# Shaping a minibinder for ribosomal protein L7ae

The target was the 50S ribosomal protein L7ae from Bacillota.

Target sequence: MNSGALWMASKVANTLGLAKRAGFVLVGSKMMDGIRTRKLSAVILATDASERTKKVVNDKCRYYEIPCYEHLSMPELSSALGFSHIAAVGITDEGFAKLAAASIEMR

Starting minibinder: MEDLKRLDRLLDDVALLFYIVKKGKISRKRGIKTFKRVLKYFLKKDPERFKKVLKENPDDLKYLREFGMEMAGSEKEIKEFVDEVMKEFEKAIK

Structure prediction before any mutation:
Amino acid sequence: MNSGALWMASKVANTLGLAKRAGFVLVGSKMMDGIRTRKLSAVILATDASERTKKVVNDKCRYYEIPCYEHLSMPELSSALGFSHIAAVGITDEGFAKLAAASIEMR
Amino acid sequence: MEDLKRLDRLLDDVALLFYIVKKGKISRKRGIKTFKRVLKYFLKKDPERFKKVLKENPDDLKYLREFGMEMAGSEKEIKEFVDEVMKEFEKAIK
């Protein structure tokens, strides 16, 4: 059962799942509202989201000065959070946002 | 079966939380708040059913504590965090 807390910590998906269960995640229209009201400390945008979706989310995040990171495919993001089709997730907690950003690495 | 999968998820979340606090990525105080929120999430739908699952699997909780103590090593503050988390588990099960 020591399957390695180290490998679990290295996966952004596990961090997002923990954040969601702790109530620190917004998706869909609530995420978009969170960007506009500056409630979010970061947004994770799926690498395979449509170009239209990427443009909308990136433009809003830039305007409202919310860090936005492209990481994880839509299947990976949806699986980590238990949703069927999500292209992006907002993290409301600053600590978990920084943890997720660090796990994505600086590039 | 579904209950045991939920138990496994909770244990994985707590193991990860031990690691995150050990690495200093979040504070001990925030770690305790996070644990309480996660536990509430798992208890929300049918608290008596999930409490029964916890009571019926005491070895899983014992293993989790041992994992946390091994990770803490000689770091007193991390040992105290692990103990504090396990105390909150026992309070919630009662």
């Amino acid at each position: 059962m020591n399957s390695g807390a180290l490998w679990m910590a290295s996966k952004v998906a596990n961090t997002l799942g923990l954040a969601k269960r702790a109530g620190f995640v917004l998706v869909g229209s609530k995420m978009m509202d969170g960007i506009r009201t500056r409630k979010l400390s970061a947004v994770i945008l799926a690498t395979d989201a449509s170009e239209r979706t990427k443009k909308v989310v990136n433009d809003k995040c830039r305007y409202y000065e919310i860090p936005c990171y492209e990481h994880l495919s839509m299947p990976e993001l949806s699986s980590a959070l238990g949703f069927s089709h999500i292209a992006a997730v907002g993290i409301t907690d600053e600590g978990f946002a920084k943890l997720a950003a660090a796990s994505i690495e600086m590039r | 079966m579904e209950d045991l999968k939920r138990l496994d998820r909770l244990l994985d979340d707590v193991a990860l939380l031990f690691y995150i606090v050990k690495k200093g990525k979040i504070s001990r105080k925030r770690g305790i708040k996070t644990f309480k929120r996660v536990l509430k999430y798992f208890l929300k739908k049918d608290p008596e059913r999930f409490k029964k699952v916890l009571k019926e699997n005491p070895d899983d909780l014992k293993y989790l504590r041992e994992f946390g103590m091994e990770m803490a090593g000689s770091e007193k503050e991390i040992k105290e965090f692990v103990d504090e988390v396990m105390k909150e588990f026992e309070k919630a099960i009662k």

All the structures and binding changes described here are computational predictions, not experimental observations.

## Helices 1, 2 and 4 of the binder

The first design introduced Arg9Asn/Asp12Thr/Tyr19Trp/Tyr63Leu into the starting binder, and the predicted effect on binding was detrimental. In the parent, meaning the best design so far, binder Arg9 lay against target Arg21, Asp12 against target Met8, and Tyr19 against target Leu6 and Ala9. Binder Tyr63 hydrogen-bonded to the backbone of target Met1. The mutations removed a close pairing of positive charges, but also enlarged one aromatic ring and discarded another. The variant could not be placed reliably on the target, so the cause remained unclear, and the parent was kept.

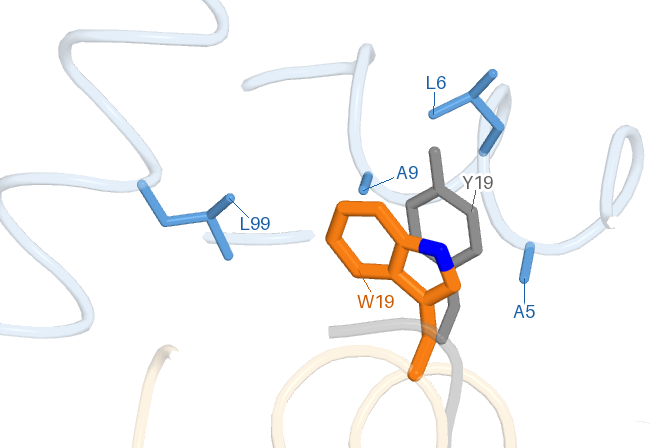
Tyr19Trp near target Ala5, Leu6, Ala9 and Leu99, with the old side chain in gray, the new one in orange and the target's residues in blue. The close-ups each come from a single predicted structure, whose polar contacts are dashed; the text goes by what most predictions agree on, which may be fewer bonds.

In the Asp13Leu/Thr34Leu/Val38Tyr/Phe42Tyr variant, the binder's modelled hold on the target was far weaker. Binder Asp13 had formed a salt bridge with target Arg21 and touched target Leu18. On helix 2, Thr34, Val38 and Phe42 had met the target's Phe96, Ala22 and Arg21, respectively. No dependable binding mode emerged. Losing the charge pair and crowding helix 2 with larger side chains were both plausible causes.

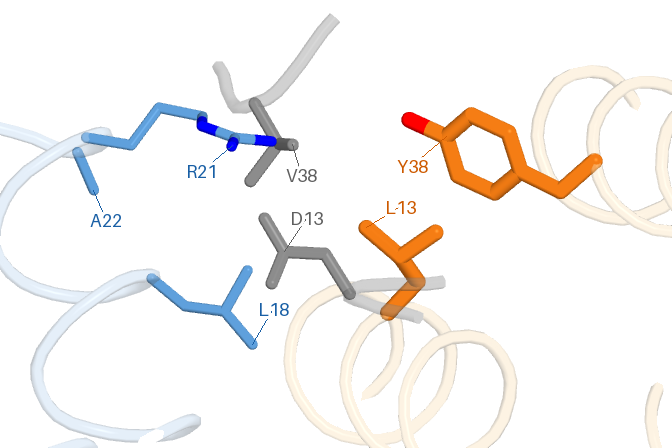
Asp13Leu and Val38Tyr beside target Leu18, Arg21 and Ala22.

Predicted affinity after Asp13Met/Ile20Gln/Tyr41His/Phe67Met stood far below that of the parent. Methionine could not reproduce the salt bridge of binder Asp13, and glutamine put a polar amide where Ile20 had met target Leu99. The set also replaced the rings of binder Tyr41 and Phe67, which had rested on target Arg21 and Ala5. The complex was too uncertain to show which change mattered.

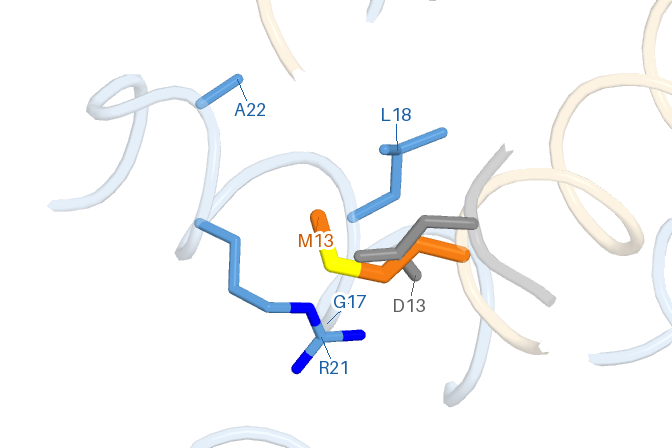
Asp13Met, overlaid on the parent's pose, with target Gly17, Leu18, Arg21 and Ala22.

The computed effect of Asp13Ser/Ala15Phe/Val38Ile/Tyr63Lys on binding was unfavorable. Serine left no negative charge at binder position 13 to answer target Arg21. Binder Ala15, which had only grazed target Ala5, became a bulky ring, Val38 grew beside target Ala22, and Tyr63 gave up the ring and hydroxyl that had met target Met1. The new side chains could not be located with confidence, and none was retained.

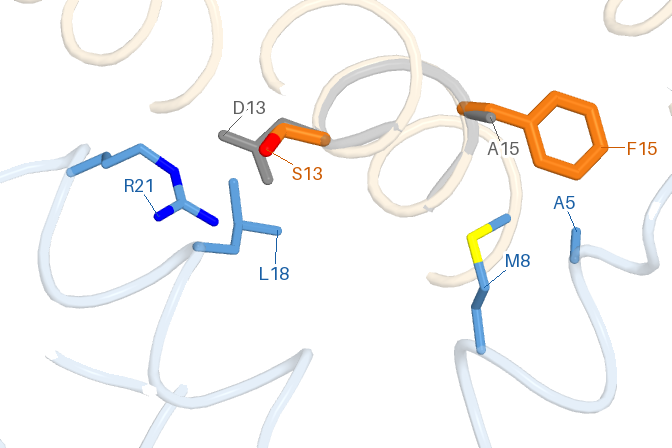
Ala15Phe and Asp13Ser, superimposed on the parent's pose, near target Ala5, Met8, Leu18 and Arg21.

With Asp13His/Lys25Arg/Phe42Ile/Phe67Trp, the binder was expected to hold the target much more weakly. Besides replacing the aspartate, this design altered the side chains lying on target Leu99, Arg21 and Ala5, and it found no convincing fit. Every design that changed binder Asp13 had now lost ground. That cast suspicion on the missing salt bridge, although other mutations had always come along too.

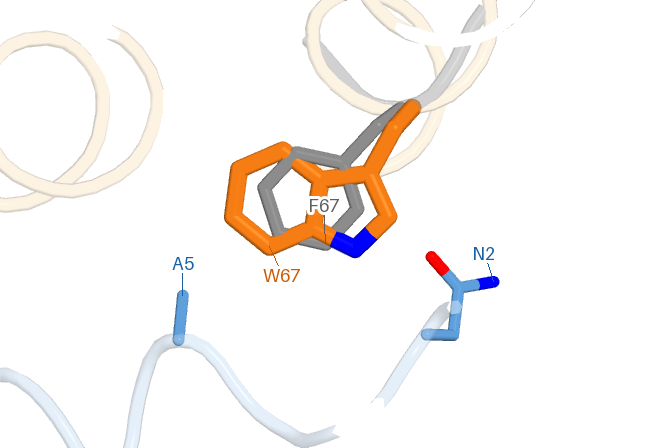
Phe67Trp, laid onto the parent's pose, next to target Asn2 and Ala5.

## The salt bridges and the face of helix 2

Predicted affinity after Arg30Lys alone stood above that of the parent, which was still the starting design. Lysine kept the salt bridge to target Asp93, offering a compact ammonium group in place of the broad guanidinium. The binder also shifted on the target: its Leu16 exchanged target Ala9 for Trp7, and its Tyr19 left target Leu6 and Ala9. The shorter side chain may have let the charge pair form in a more comfortable overall arrangement, though the contacts alone did not explain the gain. This design became the parent.

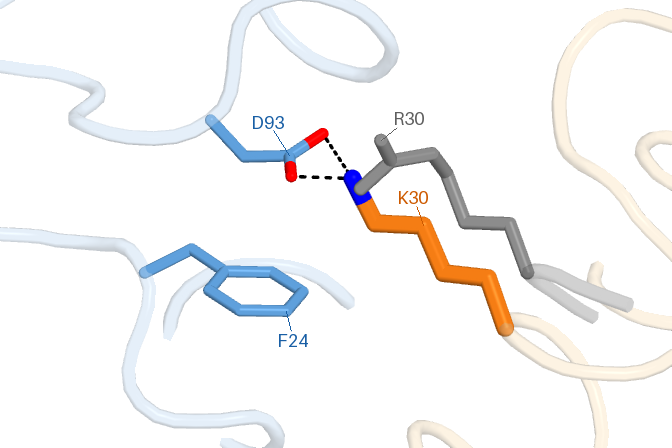
Arg30Lys with target Phe24 and Asp93.

The effect of Asp13Glu on modelled binding was severely detrimental. Glutamate has the same charge as aspartate and just one more methylene, yet the binder no longer settled into a trustworthy position. Negative charge was evidently not enough. A likely reading is that the shorter aspartate put its carboxylate at a suitable distance from target Arg21 while still fitting against target Leu18.

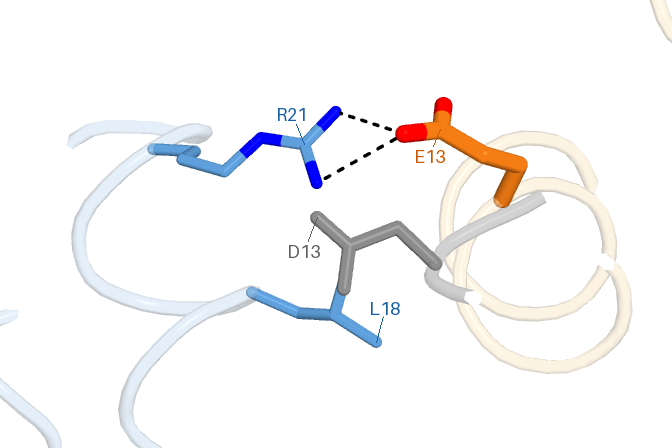
Asp13Glu beside target Leu18 and Arg21.

In the Arg37Gln variant, the predicted hold on the target was weaker. Binder Arg37 had donated a hydrogen bond to the backbone of target Ala22 and lain against both Ala22 and Phe24. Glutamine still touched target Ala22 but lost the rest. Its amide can donate hydrogen bonds too, so the trouble may have been its shorter reach or its lack of charge.

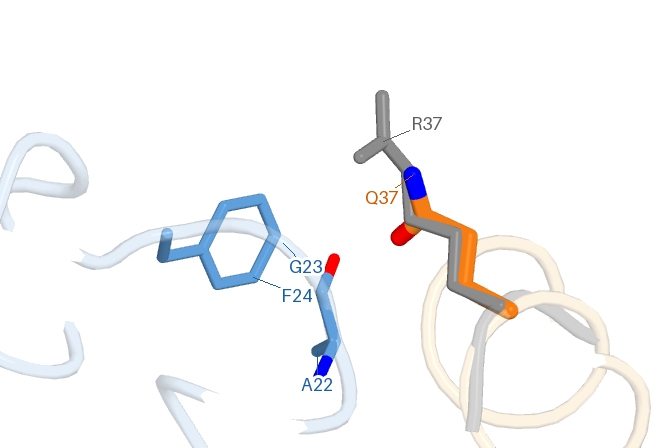
Arg37Gln alongside target Ala22, Gly23 and Phe24.

Computed affinity after Thr34Met fell far below the parent's. The small, branched threonine had sat against target Phe96. Methionine often pairs well with aromatic rings, but here it left the binding mode unresolved, perhaps because there was too little room between helix 2 and the target for a longer side chain.

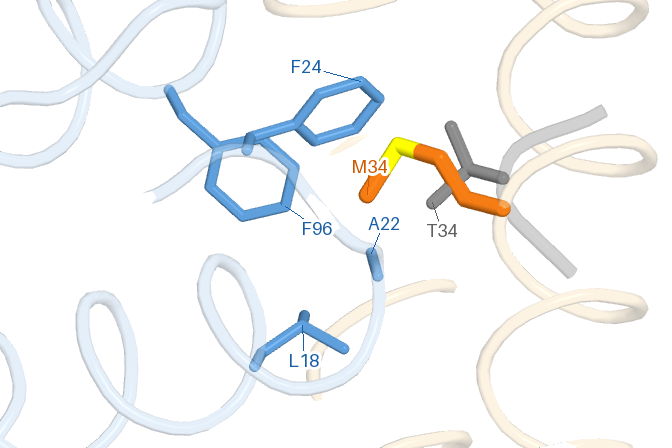
Thr34Met among target Leu18, Ala22, Phe24 and Phe96.

Lys25Arg/Arg37Phe/Val38Met/Tyr41Asn had a strongly unfavorable effect on predicted binding. Phenylalanine could not supply the hydrogen bond from binder Arg37 to target Ala22, and methionine added length beside that same alanine. Asparagine was much shorter than binder Tyr41, which in this parent lay on target Arg21 and hydrogen-bonded to target Lys20. The loop mutation kept a positive charge by target Leu99. Without a reliable complex, these effects could not be separated.

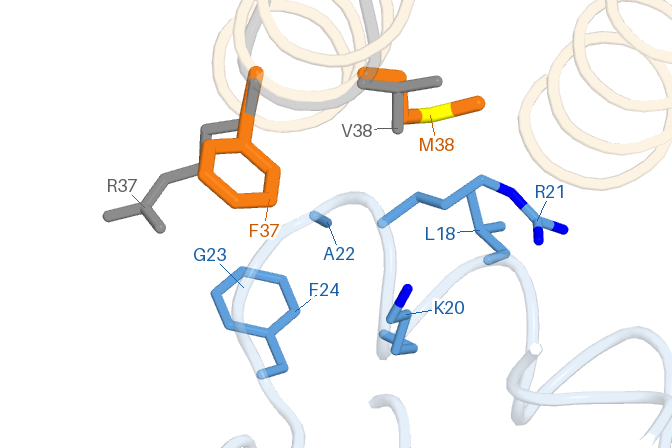
Arg37Phe and Val38Met, overlaid on the parent's pose, with target Leu18 and the stretch from Lys20 to Phe24.

## Helix 1 and the adjoining loop

In the Leu17Tyr/Ile20Ala/Ile26Val/Arg37Gln variant, the binder's computed grip was far weaker, and its placement was uncertain. Binder Ile20 had covered target Phe96 and Leu99, a hydrophobic patch that alanine would struggle to reach. Binder Leu17 and Ile26 had only brushed target Leu18 and Phe96, respectively. Since Arg37Gln had cost less on its own, the other mutations probably added to the loss.

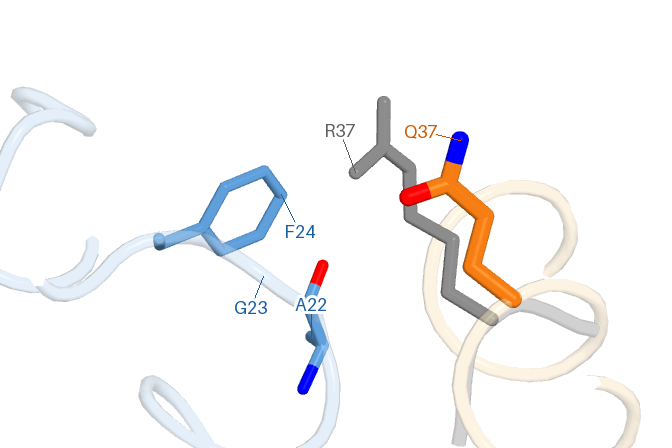
Arg37Gln, with the variant laid onto the parent's pose, near target Ala22, Gly23 and Phe24.

Predicted affinity after Lys25Leu stood far above that of the parent. Lysine at this loop position had touched target Leu99, whereas leucine nestled against target Gly95, Lys98 and Leu99. A branched hydrocarbon probably suited this turn of helix better, and removing a positive charge near target Lys98 may also have helped. Binder Arg37 lost its contact with target Phe24, which suggested that this contact was dispensable. Lys25Leu joined Arg30Lys in the parent.

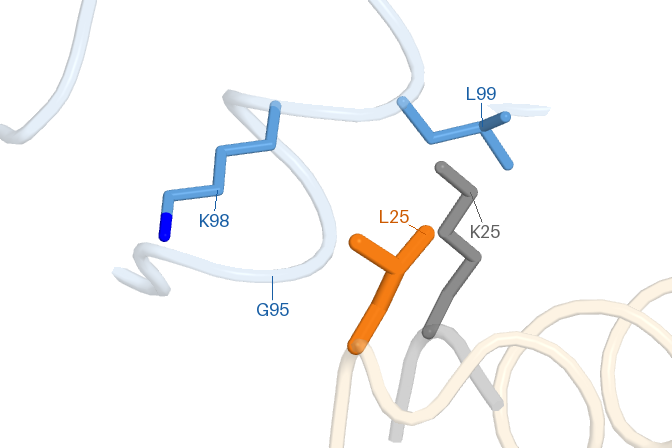
Lys25Leu with target Gly95, Lys98 and Leu99.

## Around the target's Leu18 and Arg21

The modelled effect of Asp8Met/Leu16Tyr/Lys30Glu/Arg37Glu on binding was highly detrimental. Binder Tyr16 kept leucine's contacts with target Asn14 and Leu18, reached target Trp7, and hydrogen-bonded to target Thr15 and the backbone of Lys11. Binder position 8 had no lasting contact before or after.

The charge reversals looked more costly. Binder Glu30 put a negative charge beside target Asp93, where there had been a salt bridge, and Glu37 lost the hydrogen bond to the backbone of target Ala22. These losses probably outweighed anything the tyrosine offered, although the tyrosine was never tested alone.

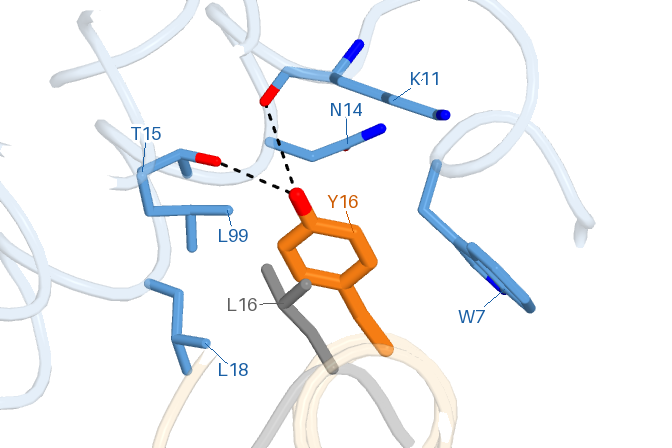
Leu16Tyr among target Trp7, Lys11, Asn14, Thr15 and Leu18.

In the Leu17Val variant, the predicted hold on the target was essentially unchanged. Valine made fuller contact with target Leu18 than leucine had. Elsewhere, binder Asp12, Leu16 and Tyr19 picked up target Met8, Ala9 and Leu6, while binder Val38 let go of target Ala22. The added contacts brought no clear benefit, so Leu17 stayed.

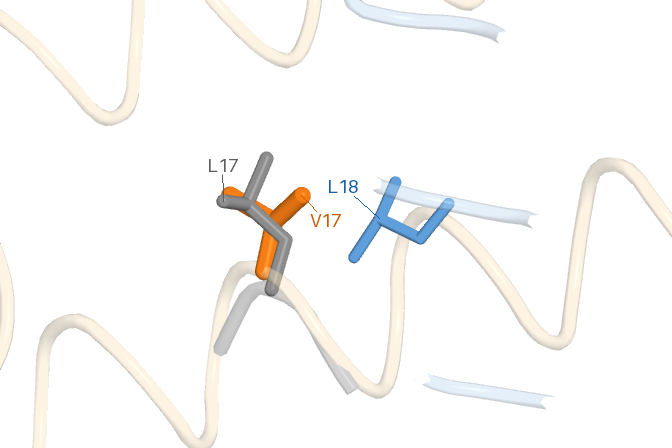
Leu17Val next to target Leu18.

Expected affinity after Asp13Leu alone was far below the parent's, and no credible bound arrangement was found. Leucine might seem a natural neighbor for target Leu18, but it could not form the salt bridge to target Arg21. Together with the glutamate result, this suggested that binder position 13 needed both the charge and the short reach of aspartate.

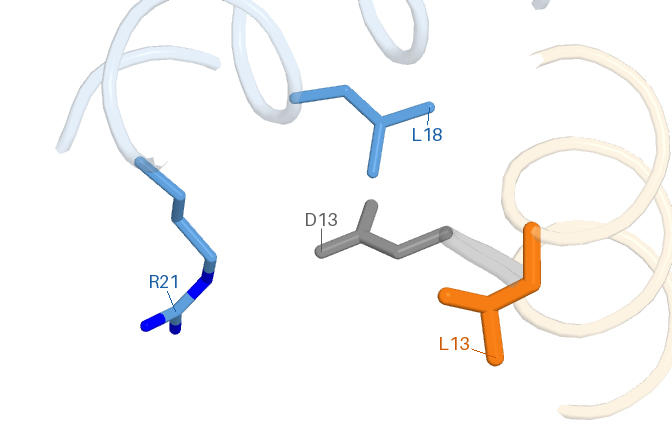
Asp13Leu with target Leu18 and Arg21.

The effect of Phe42Val on computed binding was unfavorable. The binder's phenyl ring had lain against target Arg21, and the smaller valine made no consistent contact with the target. A new hydrogen bond from binder Tyr41 to target Lys20 did not make up the difference. Aromatic rings offer a broad surface to arginine's long chain and flat head, which may be why the ring was missed.

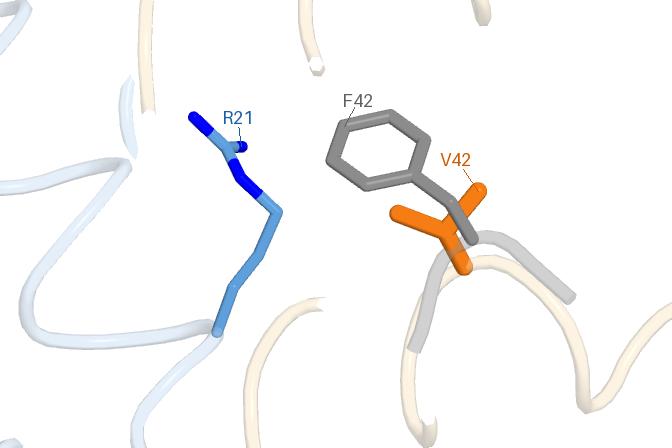
Phe42Val near target Arg21.

With Leu16Asn, the binder's modelled hold loosened. Leucine had fitted against target Asn14 and Leu18, and asparagine only skimmed them. The two side chains have similar shapes, but an amide is costly to take out of water unless it finds hydrogen-bond partners. None appeared here, and the parent kept its leucine.

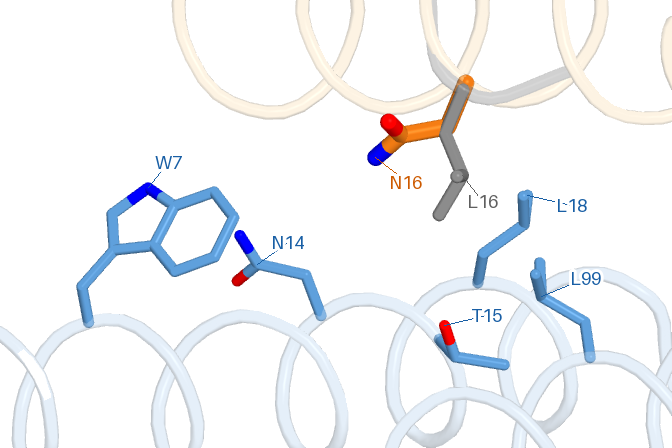
Leu16Asn among target Trp7, Asn14, Thr15 and Leu18.

## The edges of the interface

Predicted affinity after Arg9Gln/Asp12Lys/Tyr63Lys/Ser74Asp stood above that of the parent. Binder Gln9 still lay against target Arg21, but without the like charge that arginine had brought. Binder Lys12 reached target Met8, whereas Asp12 had no stable contact in this parent. Further along helix 1, Leu16 regained target Ala9, and Tyr19 settled on target Ala5 and Ala9. Binder positions 63 and 74 made no persistent target contact in either design.

Relief of charge repulsion and closer seating of helix 1 were reasonable explanations, but no mutation was isolated. All four were carried forward.

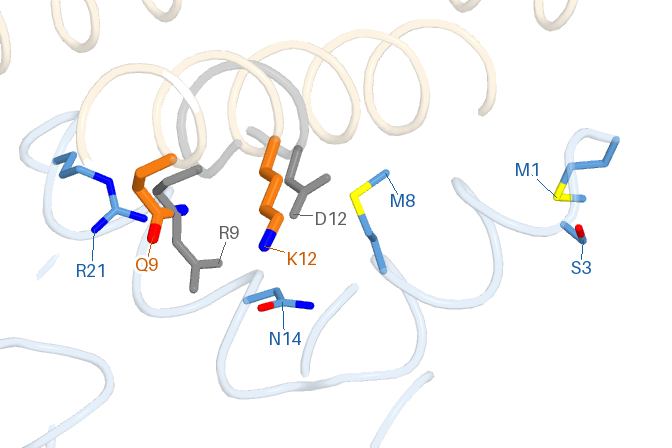
Arg9Gln and Asp12Lys with target Met1, Ser3, Met8, Asn14 and Arg21.

The predicted effect of Lys23Gln on binding was about neutral. Neither side chain engaged the target steadily from this spot near the end of helix 1, so removing the charge presumably changed little at the interface. The parent was retained.

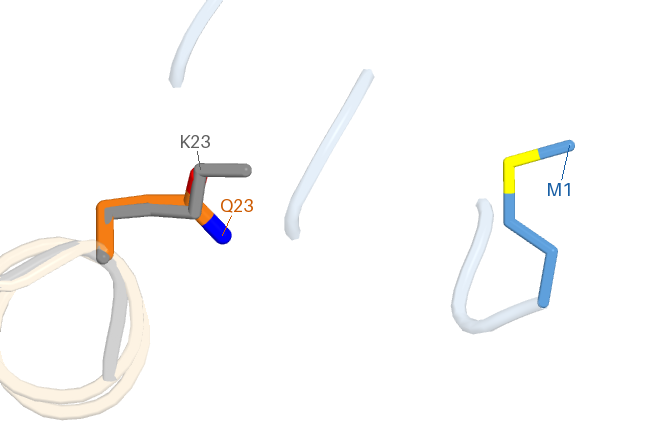
Lys23Gln shown with target Met1.

## The interface as a whole

The best design carried Arg9Gln/Asp12Lys/Lys25Leu/Arg30Lys/Tyr63Lys/Ser74Asp. Its predicted binding was far better than that of the starting design, and its interface was modelled with confidence.

Final sequence: MEDLKRLDQLLKDVALLFYIVKKGLISRKKGIKTFKRVLKYFLKKDPERFKKVLKENPDDLKKLREFGMEMAGDEKEIKEFVDEVMKEFEKAIK

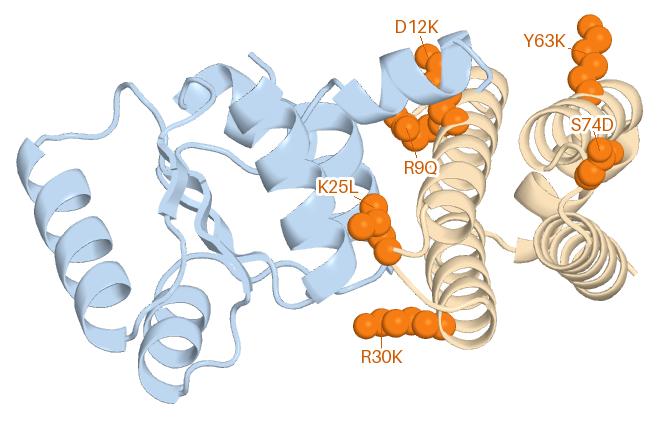
The whole final complex, with the target in pale blue, the binder in pale orange and the side chains that differ from the start as orange spheres.

## What L7ae wants from a binder

The predictions favored a binder that surrounds target Arg21, with aspartate at position 13 for the salt bridge and an aromatic ring at 42. Binder Tyr41 and a neutral Gln9 completed that site, though neither position was tested alone. Two other polar anchors were favored on helix 2: a positive charge at 30 facing target Asp93, with lysine preferred to arginine, and arginine at 37 to reach the backbone of target Ala22.

Around these anchors, the predictions favored hydrophobic side chains of moderate size. Leucine at binder position 25, against target Gly95 and Leu99, gave the largest gain, and leucine at 16 suited target Asn14 and Leu18. The best design also kept Ile20 over target Phe96 and Leu99, Val38 on target Ala22, and Tyr19 and Phe67 near the target's N terminus.

The changes to avoid, by these predictions, were lengthening the binder's Asp13 or removing its charge, putting a long side chain at 34, shortening 37 or 42, and placing a small polar residue at 16. Acidic residues at 30 and 37 also looked unfavorable, although they were only tried together with other mutations.